# Changing a nanobody against a cyanobacterial WD40 repeat protein

The target, a WD40 repeat domain-containing protein from unclassified Leptolyngbyaceae: MGEPGGHKDVVSAVTFSSDGQQLASASWDKSVKLWNAATGQLLQTFQGHGDRVTTVTFIDEQAIASASLDNTVKIWNAQTGQSLQNIAAHSDWVLSVTAQPSAQTLVSSSSDATIKVWR

The starting nanobody, numbered sequentially along the chain rather than by an antibody scheme: QVQLVESVGGLVQPGDSLRLSCAASGPTDNIQGMAWFRQVPGKEREFVSHIDRRGKTSYADSVEGRFTISRDSAKRTVYLQMNTLAPEDTAAYYCAAVLLQVGPGGGRTVSVSWGQGTLVTVSS

Backbone model:
Amino acid sequence: MGEPGGHKDVVSAVTFSSDGQQLASASWDKSVKLWNAATGQLLQTFQGHGDRVTTVTFIDEQAIASASLDNTVKIWNAQTGQSLQNIAAHSDWVLSVTAQPSAQTLVSSSSDATIKVWR
Amino acid sequence: QVQLVESVGGLVQPGDSLRLSCAASGPTDNIQGMAWFRQVPGKEREFVSHIDRRGKTSYADSVEGRFTISRDSAKRTVYLQMNTLAPEDTAAYYCAAVLLQVGPGGGRTVSVSWGQGTLVTVSS
Repeated sequence: MGEPGGHKDVVSAVTFSSDGQQLASASWDKSVKLWNAATGQLLQTFQGHGDRVTTVTFIDEQAIASASLDNTVKIWNAQTGQSLQNIAAHSDWVLSVTAQPSAQTLVSSSSDATIKVWR
Repeated sequence: QVQLVESVGGLVQPGDSLRLSCAASGPTDNIQGMAWFRQVPGKEREFVSHIDRRGKTSYADSVEGRFTISRDSAKRTVYLQMNTLAPEDTAAYYCAAVLLQVGPGGGRTVSVSWGQGTLVTVSS
């Protein structure tokens, strides 16, 4: 059993939820995973990106955004694992995504030489 | 079995600066990033800052511009430079290390090791 809980390729980013109870990880295995920070227990796996995931961030305690070399940003329900939104954000690799929860915005940057703001 | 030891905090005046350090020991090659959290008694622990393996930093809105996270990767030590301290910054500060472990079947898993915490008090 090679897959219980673990990423199959490089982990490209890891970030904490605001209360420190959870970690989100992005991987070249095209997935995002959510972990209990204290125990290391895997809580969720988010599948659906078509290429390496480059960054992950919490929008709030309920939602996670991920950026990928598949040129998209995806939004996920952190509690259910459900895909909430697929944003065809850029014409080339999305290199980062950052959340501004107070302004209810995401900011993405890309190899297409642009930075975009999403609501 | 990564162990984290924070420096001694302190009692300071509003407007002062303080630098915390946290040294990691044990099998430190699997550390993917280090972070600071803080906790006021009776409240939930809150994120302060994180620095990942590649040196990318992030900060809570409440401290951005005043606090700076940095590291000495050769010694696996993380620092938190806290400038322009205010009474609202009074808390126990905890160091954390994000660990990557290879489990059965070769999967990569993520967990956290926590320090004991150190008290920073900003007088009112």

The site centered on the target's strand residues Val14, Phe16, Leu23 and Trp35, bordered by a loop running from Gly6 to Val11. The nanobody reached it mainly through CDR3, with help from CDR1, CDR2 and the framework. All structures and outcomes here were computed by a prediction model, not measured, and real binding may differ.

Each variant was made from, and compared with, the best design up to that point, called the parent sequence.

## CDR1 and the target's valines

The Gln32Leu variant was predicted to bind more avidly than the starting design. The polar glutamine in CDR1 had made no steady contact, whereas leucine packed against the target's Val11 and Val14, probably helping to shield their greasy side chains from water. This variant became the parent sequence.

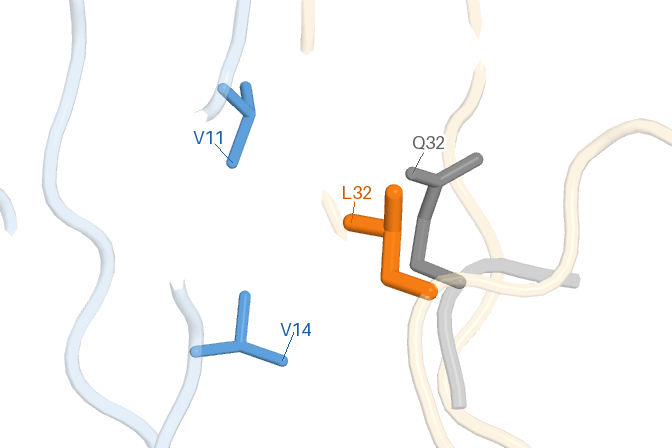
Gln32Leu beside the target's Val11 and Val14, with the old side chain in gray, the new one in orange and target residues in blue. In every panel, a dashed line is a polar contact in that particular model; the text goes by what most predictions agree on, which may be fewer bonds.

## CDR3 and the edge of CDR2

Val98Trp/Arg108Asp was predicted to reduce affinity sharply, and the model could not place this binder with confidence. In the parent, Val98 sat against the target's Val14, Phe16 and Leu23, while Arg108 lay along His7, Asp9 and Val11, with a backbone hydrogen bond to His7. Tryptophan may have been too bulky, and aspartate may have been repelled by Asp9, but the two effects could not be separated.

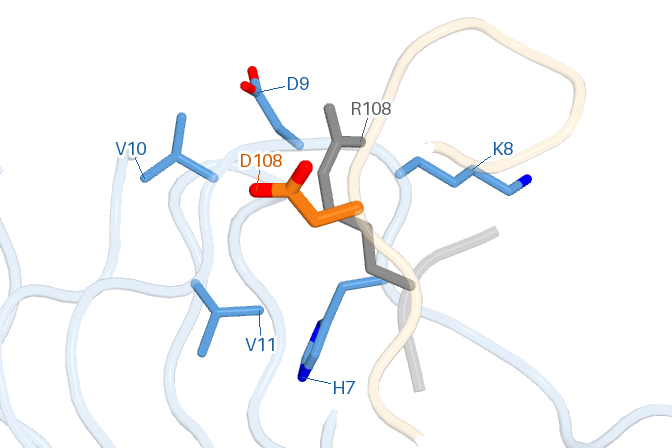
Arg108Asp and the target loop from His7 to Val11.

For Arg54His/Arg108Ile, the computed binding was worse than the parent's. Position 54 in CDR2 only grazed the target with either side chain. Isoleucine at 108 kept the backbone bond and the packing on the target's His7 and Asp9, but lost Val11. Elsewhere, the binder's Val112 left Phe16 and its Gly105 lost a backbone bond to Met1. Neither change could be blamed alone.

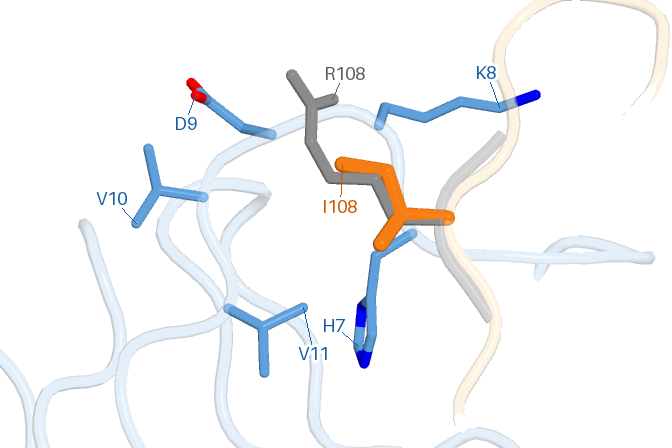
Arg108Ile alongside target residues His7 through Val11.

The expected effect of Gly105Ile/Val110Lys was strongly unfavorable, and no reliable pose emerged. Gly105 had formed backbone bonds with the target's Met1 and Gly2, and Val110 had rested on Leu23 and Trp35. A charge on that hydrophobic surface could be costly, though replacing a flexible glycine with a branched residue might also have strained CDR3.

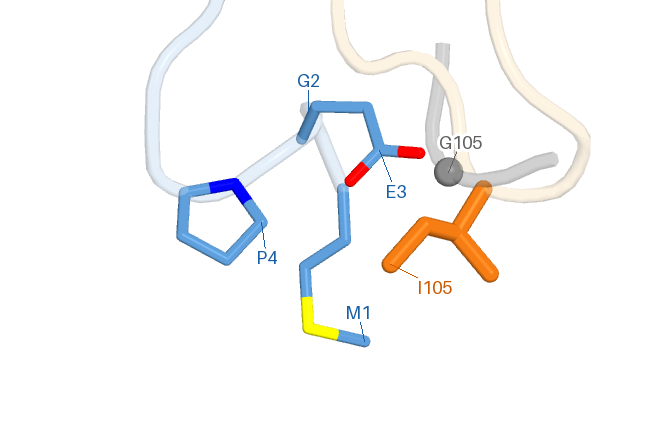
Gly105Ile near target residues Met1 through Pro4, with the variant laid onto the earlier design's pose.

Arg54Gln had a neutral influence on predicted binding. Arginine had only brushed the target's Ser12, Thr54 and Thr55, and glutamine made no lasting contact. The bond from the binder's Gly105 to Met1 also disappeared, suggesting that neither interaction contributed much.

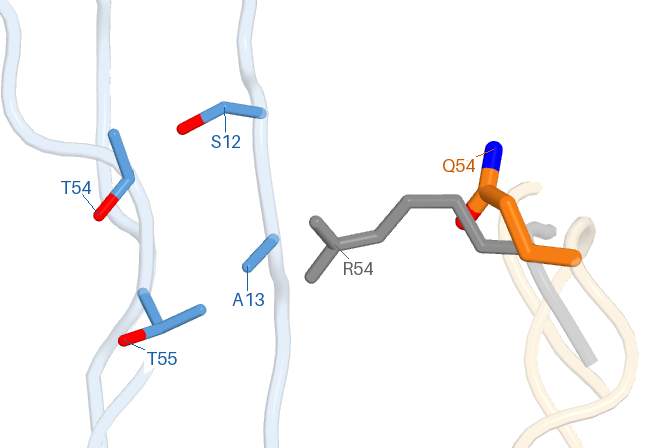
Arg54Gln near the target's Ser12, Ala13, Thr54 and Thr55.

## The hydrophobic center and its margins

The Leu32Met variant was expected to bind about as well as the parent. Methionine kept the target's Val11 but lost Val14, while the binder's Val112 picked up Leu23 and Gly105 released Met1. Either hydrophobic side chain seemed adequate here, and leucine stayed.

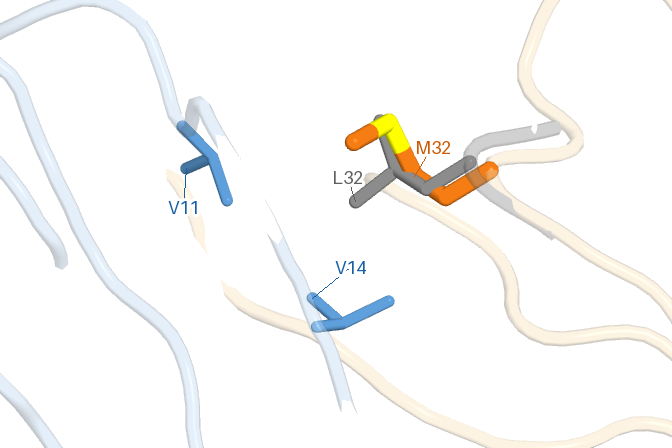
Leu32Met with the target's Val11 and Val14.

Val98Leu was predicted to reduce affinity. Leucine touched the same target residues as valine, Val14, Phe16 and Leu23. The binder's Val110 even gained Val14, although the Gly105 bond to Met1 went again. These contacts did not explain the decline; perhaps the longer side chain fitted the space less comfortably.

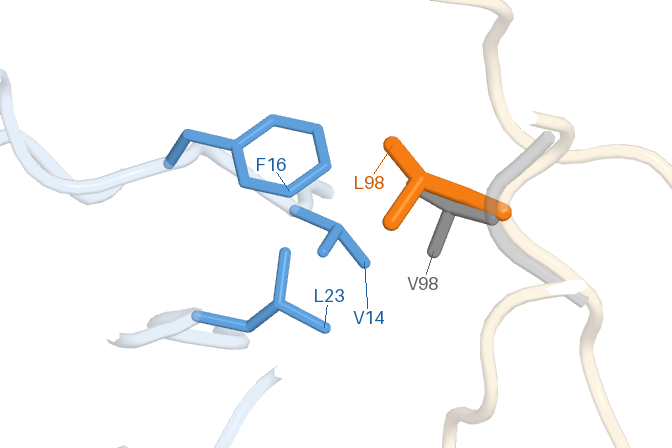
Val98Leu among the target's Val14, Phe16 and Leu23.

Modelled binding for Arg54His/Val98Met also fell below the parent's. Histidine made no stable contact, and methionine kept valine's partners on the target. The binder's Val112 gained Leu23 and Gly105 lost Met1. The result was consistent with limited room at 98, but histidine could have contributed too.

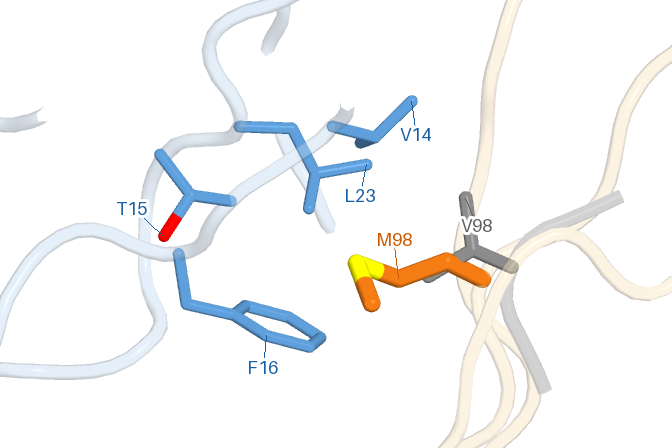
Val98Met with the target's Val14, Thr15, Phe16 and Leu23.

The predicted effect of Arg54Tyr/Thr109Leu was neutral. Tyrosine merely skimmed the target's Ser12. Leucine at 109 preserved threonine's packing on Trp35 and added Glu3, while Gly105 again let go of Met1. Extra hydrophobic bulk at these margins brought no net benefit, and the parent was kept.

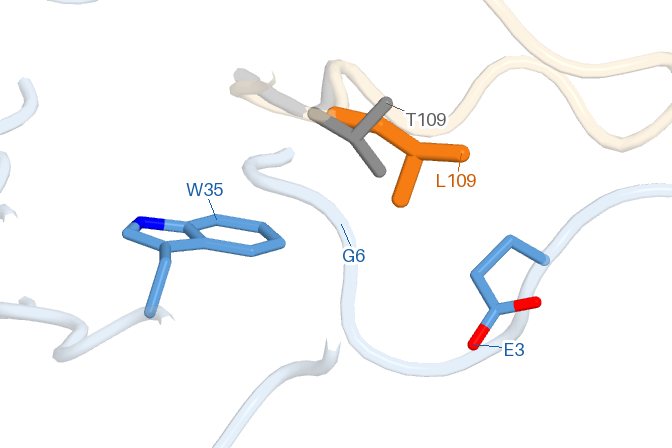
Thr109Leu beside the target's Glu3, Gly6 and Trp35.

Arg54Lys made little difference to computed binding. Lysine retained the positive charge and lightly touched the target's Ser12 and Thr54, much as arginine had, so the interface was barely altered.

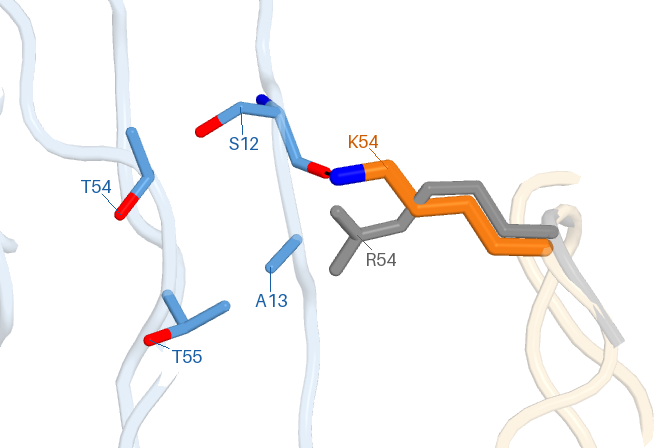
Arg54Lys near Ser12, Ala13, Thr54 and Thr55 of the target.

## CDR3 across the target's strands

The Val110Trp variant was predicted to bind more avidly than the parent. Valine had covered the target's Leu23 and Trp35; the broad indole ring kept both and extended to Ala37 and Gly40, whose small size plausibly left room for it. The binder's Lys56 also gained a hydrogen bond to Thr57, while contacts from its Ala35 to Phe16, Phe37 to Gly20 and Gly105 to Met1 were lost. Trp110 joined Leu32 in the parent sequence.

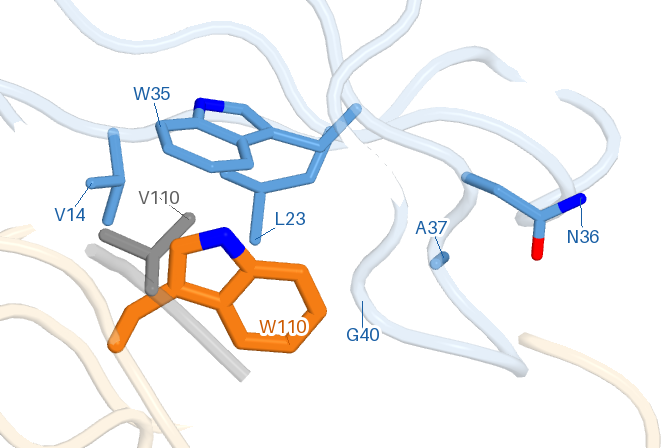
Val110Trp with the target's Val14, Leu23, Trp35, Asn36, Ala37 and Gly40.

Val98Thr was expected to reduce affinity relative to this new parent. Threonine has nearly the shape of valine, with a hydroxyl replacing a methyl group, yet it kept only the target's Val14 and lost Phe16 and Leu23. A polar group probably suited this greasy spot poorly, so valine stayed.

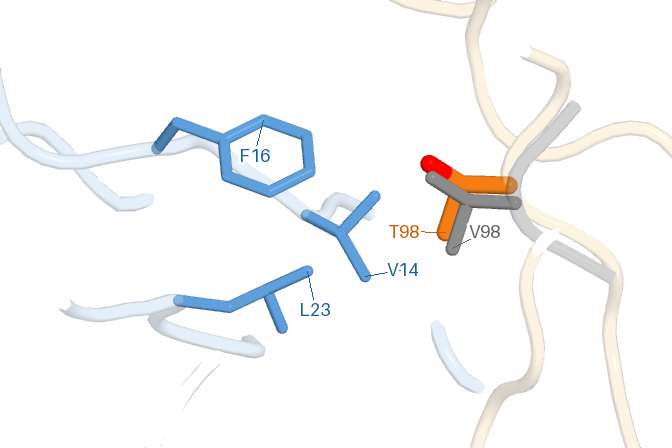
Val98Thr facing the target's Val14, Phe16 and Leu23.

For Gln101Asn/Val112Leu, predicted binding was better than the parent's. Neither glutamine nor asparagine at 101 held a contact. Val112 no longer had a steady partner in this parent, and the longer leucine just reached the target's Phe16 and Ala37. The binder's Leu100 also gained packing on Val11. These modest differences might reflect a better-seated CDR3, but neither change was tested alone. Both were carried forward.

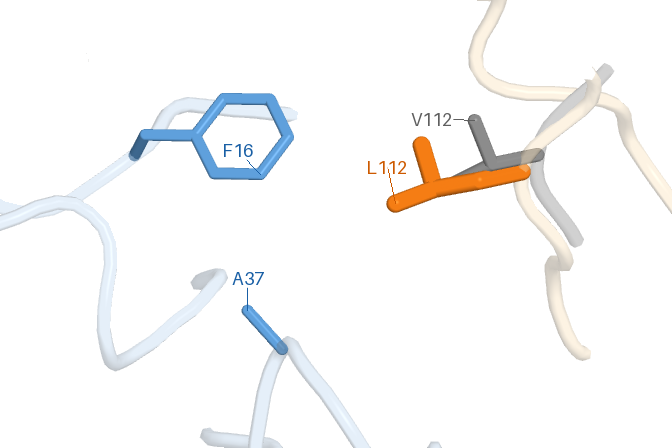
Val112Leu near the target's Phe16 and Ala37.

## The target's N-terminal stretch and the CDR2 rim

The computed effect of Gly105Asp was neutral. Glycine had no steady contact in this parent, and aspartate only brushed the target's Glu3. This part of CDR3 seemed to engage the target too loosely for the added charge to matter.

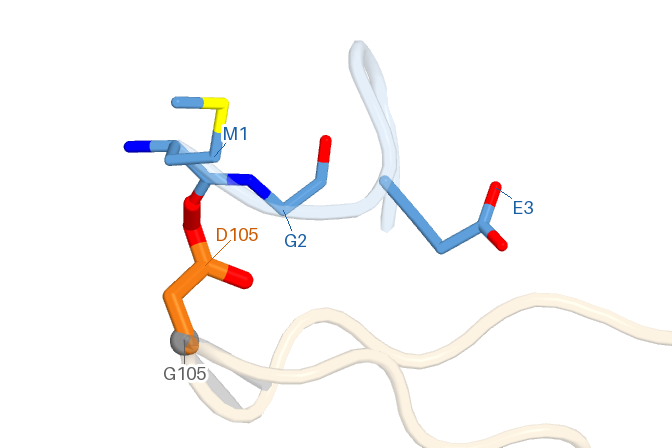
Gly105Asp near the target's Met1, Gly2 and Glu3.

Gly105Asp/Arg108Leu likewise left predicted binding about level with the parent's. Aspartate now packed on the target's Pro4 and hydrogen-bonded to the Gly5 backbone, and the binder's Pro104 gained Glu3 and Pro4. Leucine at 108 lost Asp9 and Val11 but kept the packing and backbone bond with His7. The binder's Asp61 also came close to the target's like-charged Glu61. Gains and losses may have cancelled, and neither change was retained.

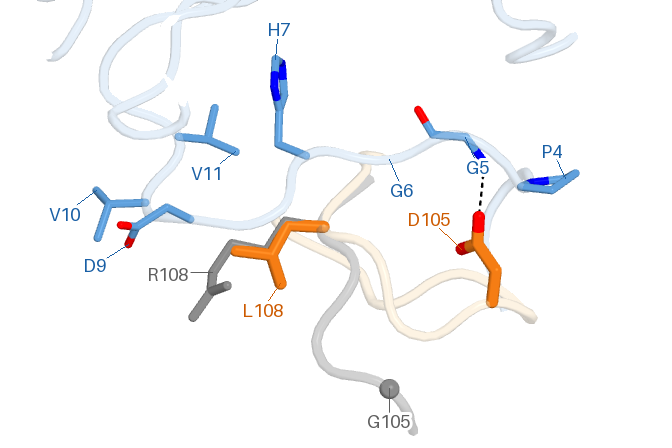
Arg108Leu and Gly105Asp with the target's Pro4, Gly5, Gly6, His7, Asp9, Val10 and Val11.

The Arg54Gly/Gly107Ala variant was expected to bind about as well as the parent. In that parent, Arg54 hydrogen-bonded to the backbone of the target's Thr54 and Leu95, and glycine gave up these bonds. Position 107 grazed Gly6 and His7 before and after. The arginine's bonds were apparently dispensable, perhaps because water could replace them.

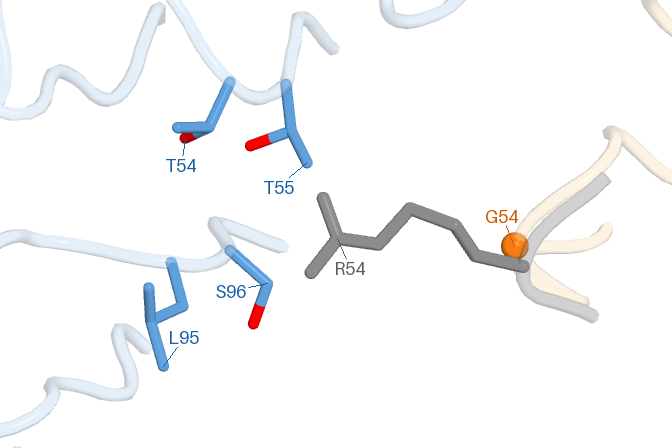
Arg54Gly beside the target's Thr54, Thr55, Leu95 and Ser96.

## The interface as a whole

The best design carried Gln32Leu/Gln101Asn/Val110Trp/Val112Leu. It was predicted to bind far better than the starting nanobody, with a confidently modelled interface.

Its sequence: QVQLVESVGGLVQPGDSLRLSCAASGPTDNILGMAWFRQVPGKEREFVSHIDRRGKTSYADSVEGRFTISRDSAKRTVYLQMNTLAPEDTAAYYCAAVLLNVGPGGGRTWSLSWGQGTLVTVSS

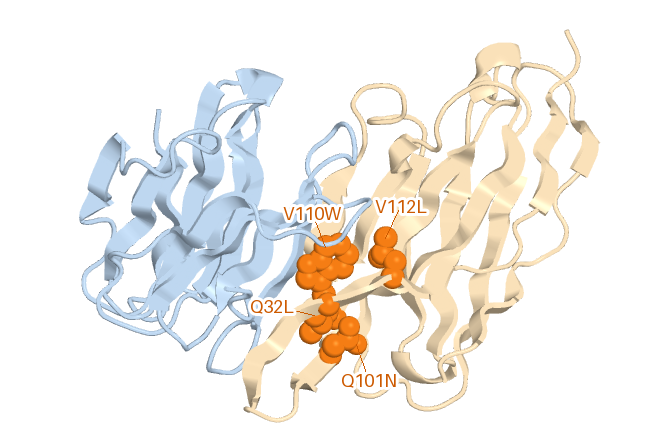
The final complex, with the target in pale blue, the binder in pale orange and side chains that differ from the start as orange spheres.

The predictions favored hydrophobic coverage of this target, with side chains sized to each spot. On the binder, that meant leucine or methionine at 32 against the target's Val11, a compact valine at 98 against Val14 and Phe16, and tryptophan at 110 across Leu23, Trp35, Ala37 and Gly40. Asn101 and Leu112 were favored as a pair. The binder's Phe37, Phe47 and His50 surrounded the target's Phe16, Leu100 covered Val11, and Lys56 bonded to Thr57, though none of these was varied.

Binder position 108 held its backbone bond to the target's His7 with arginine, isoleucine or leucine. Position 54 tolerated several side chains, although both variants with histidine there fared worse. The predictions argued most directly against a larger or polar residue at 98. Aspartate at 108, lysine at 110 and isoleucine at 105 also warranted caution, but each appeared only alongside another change.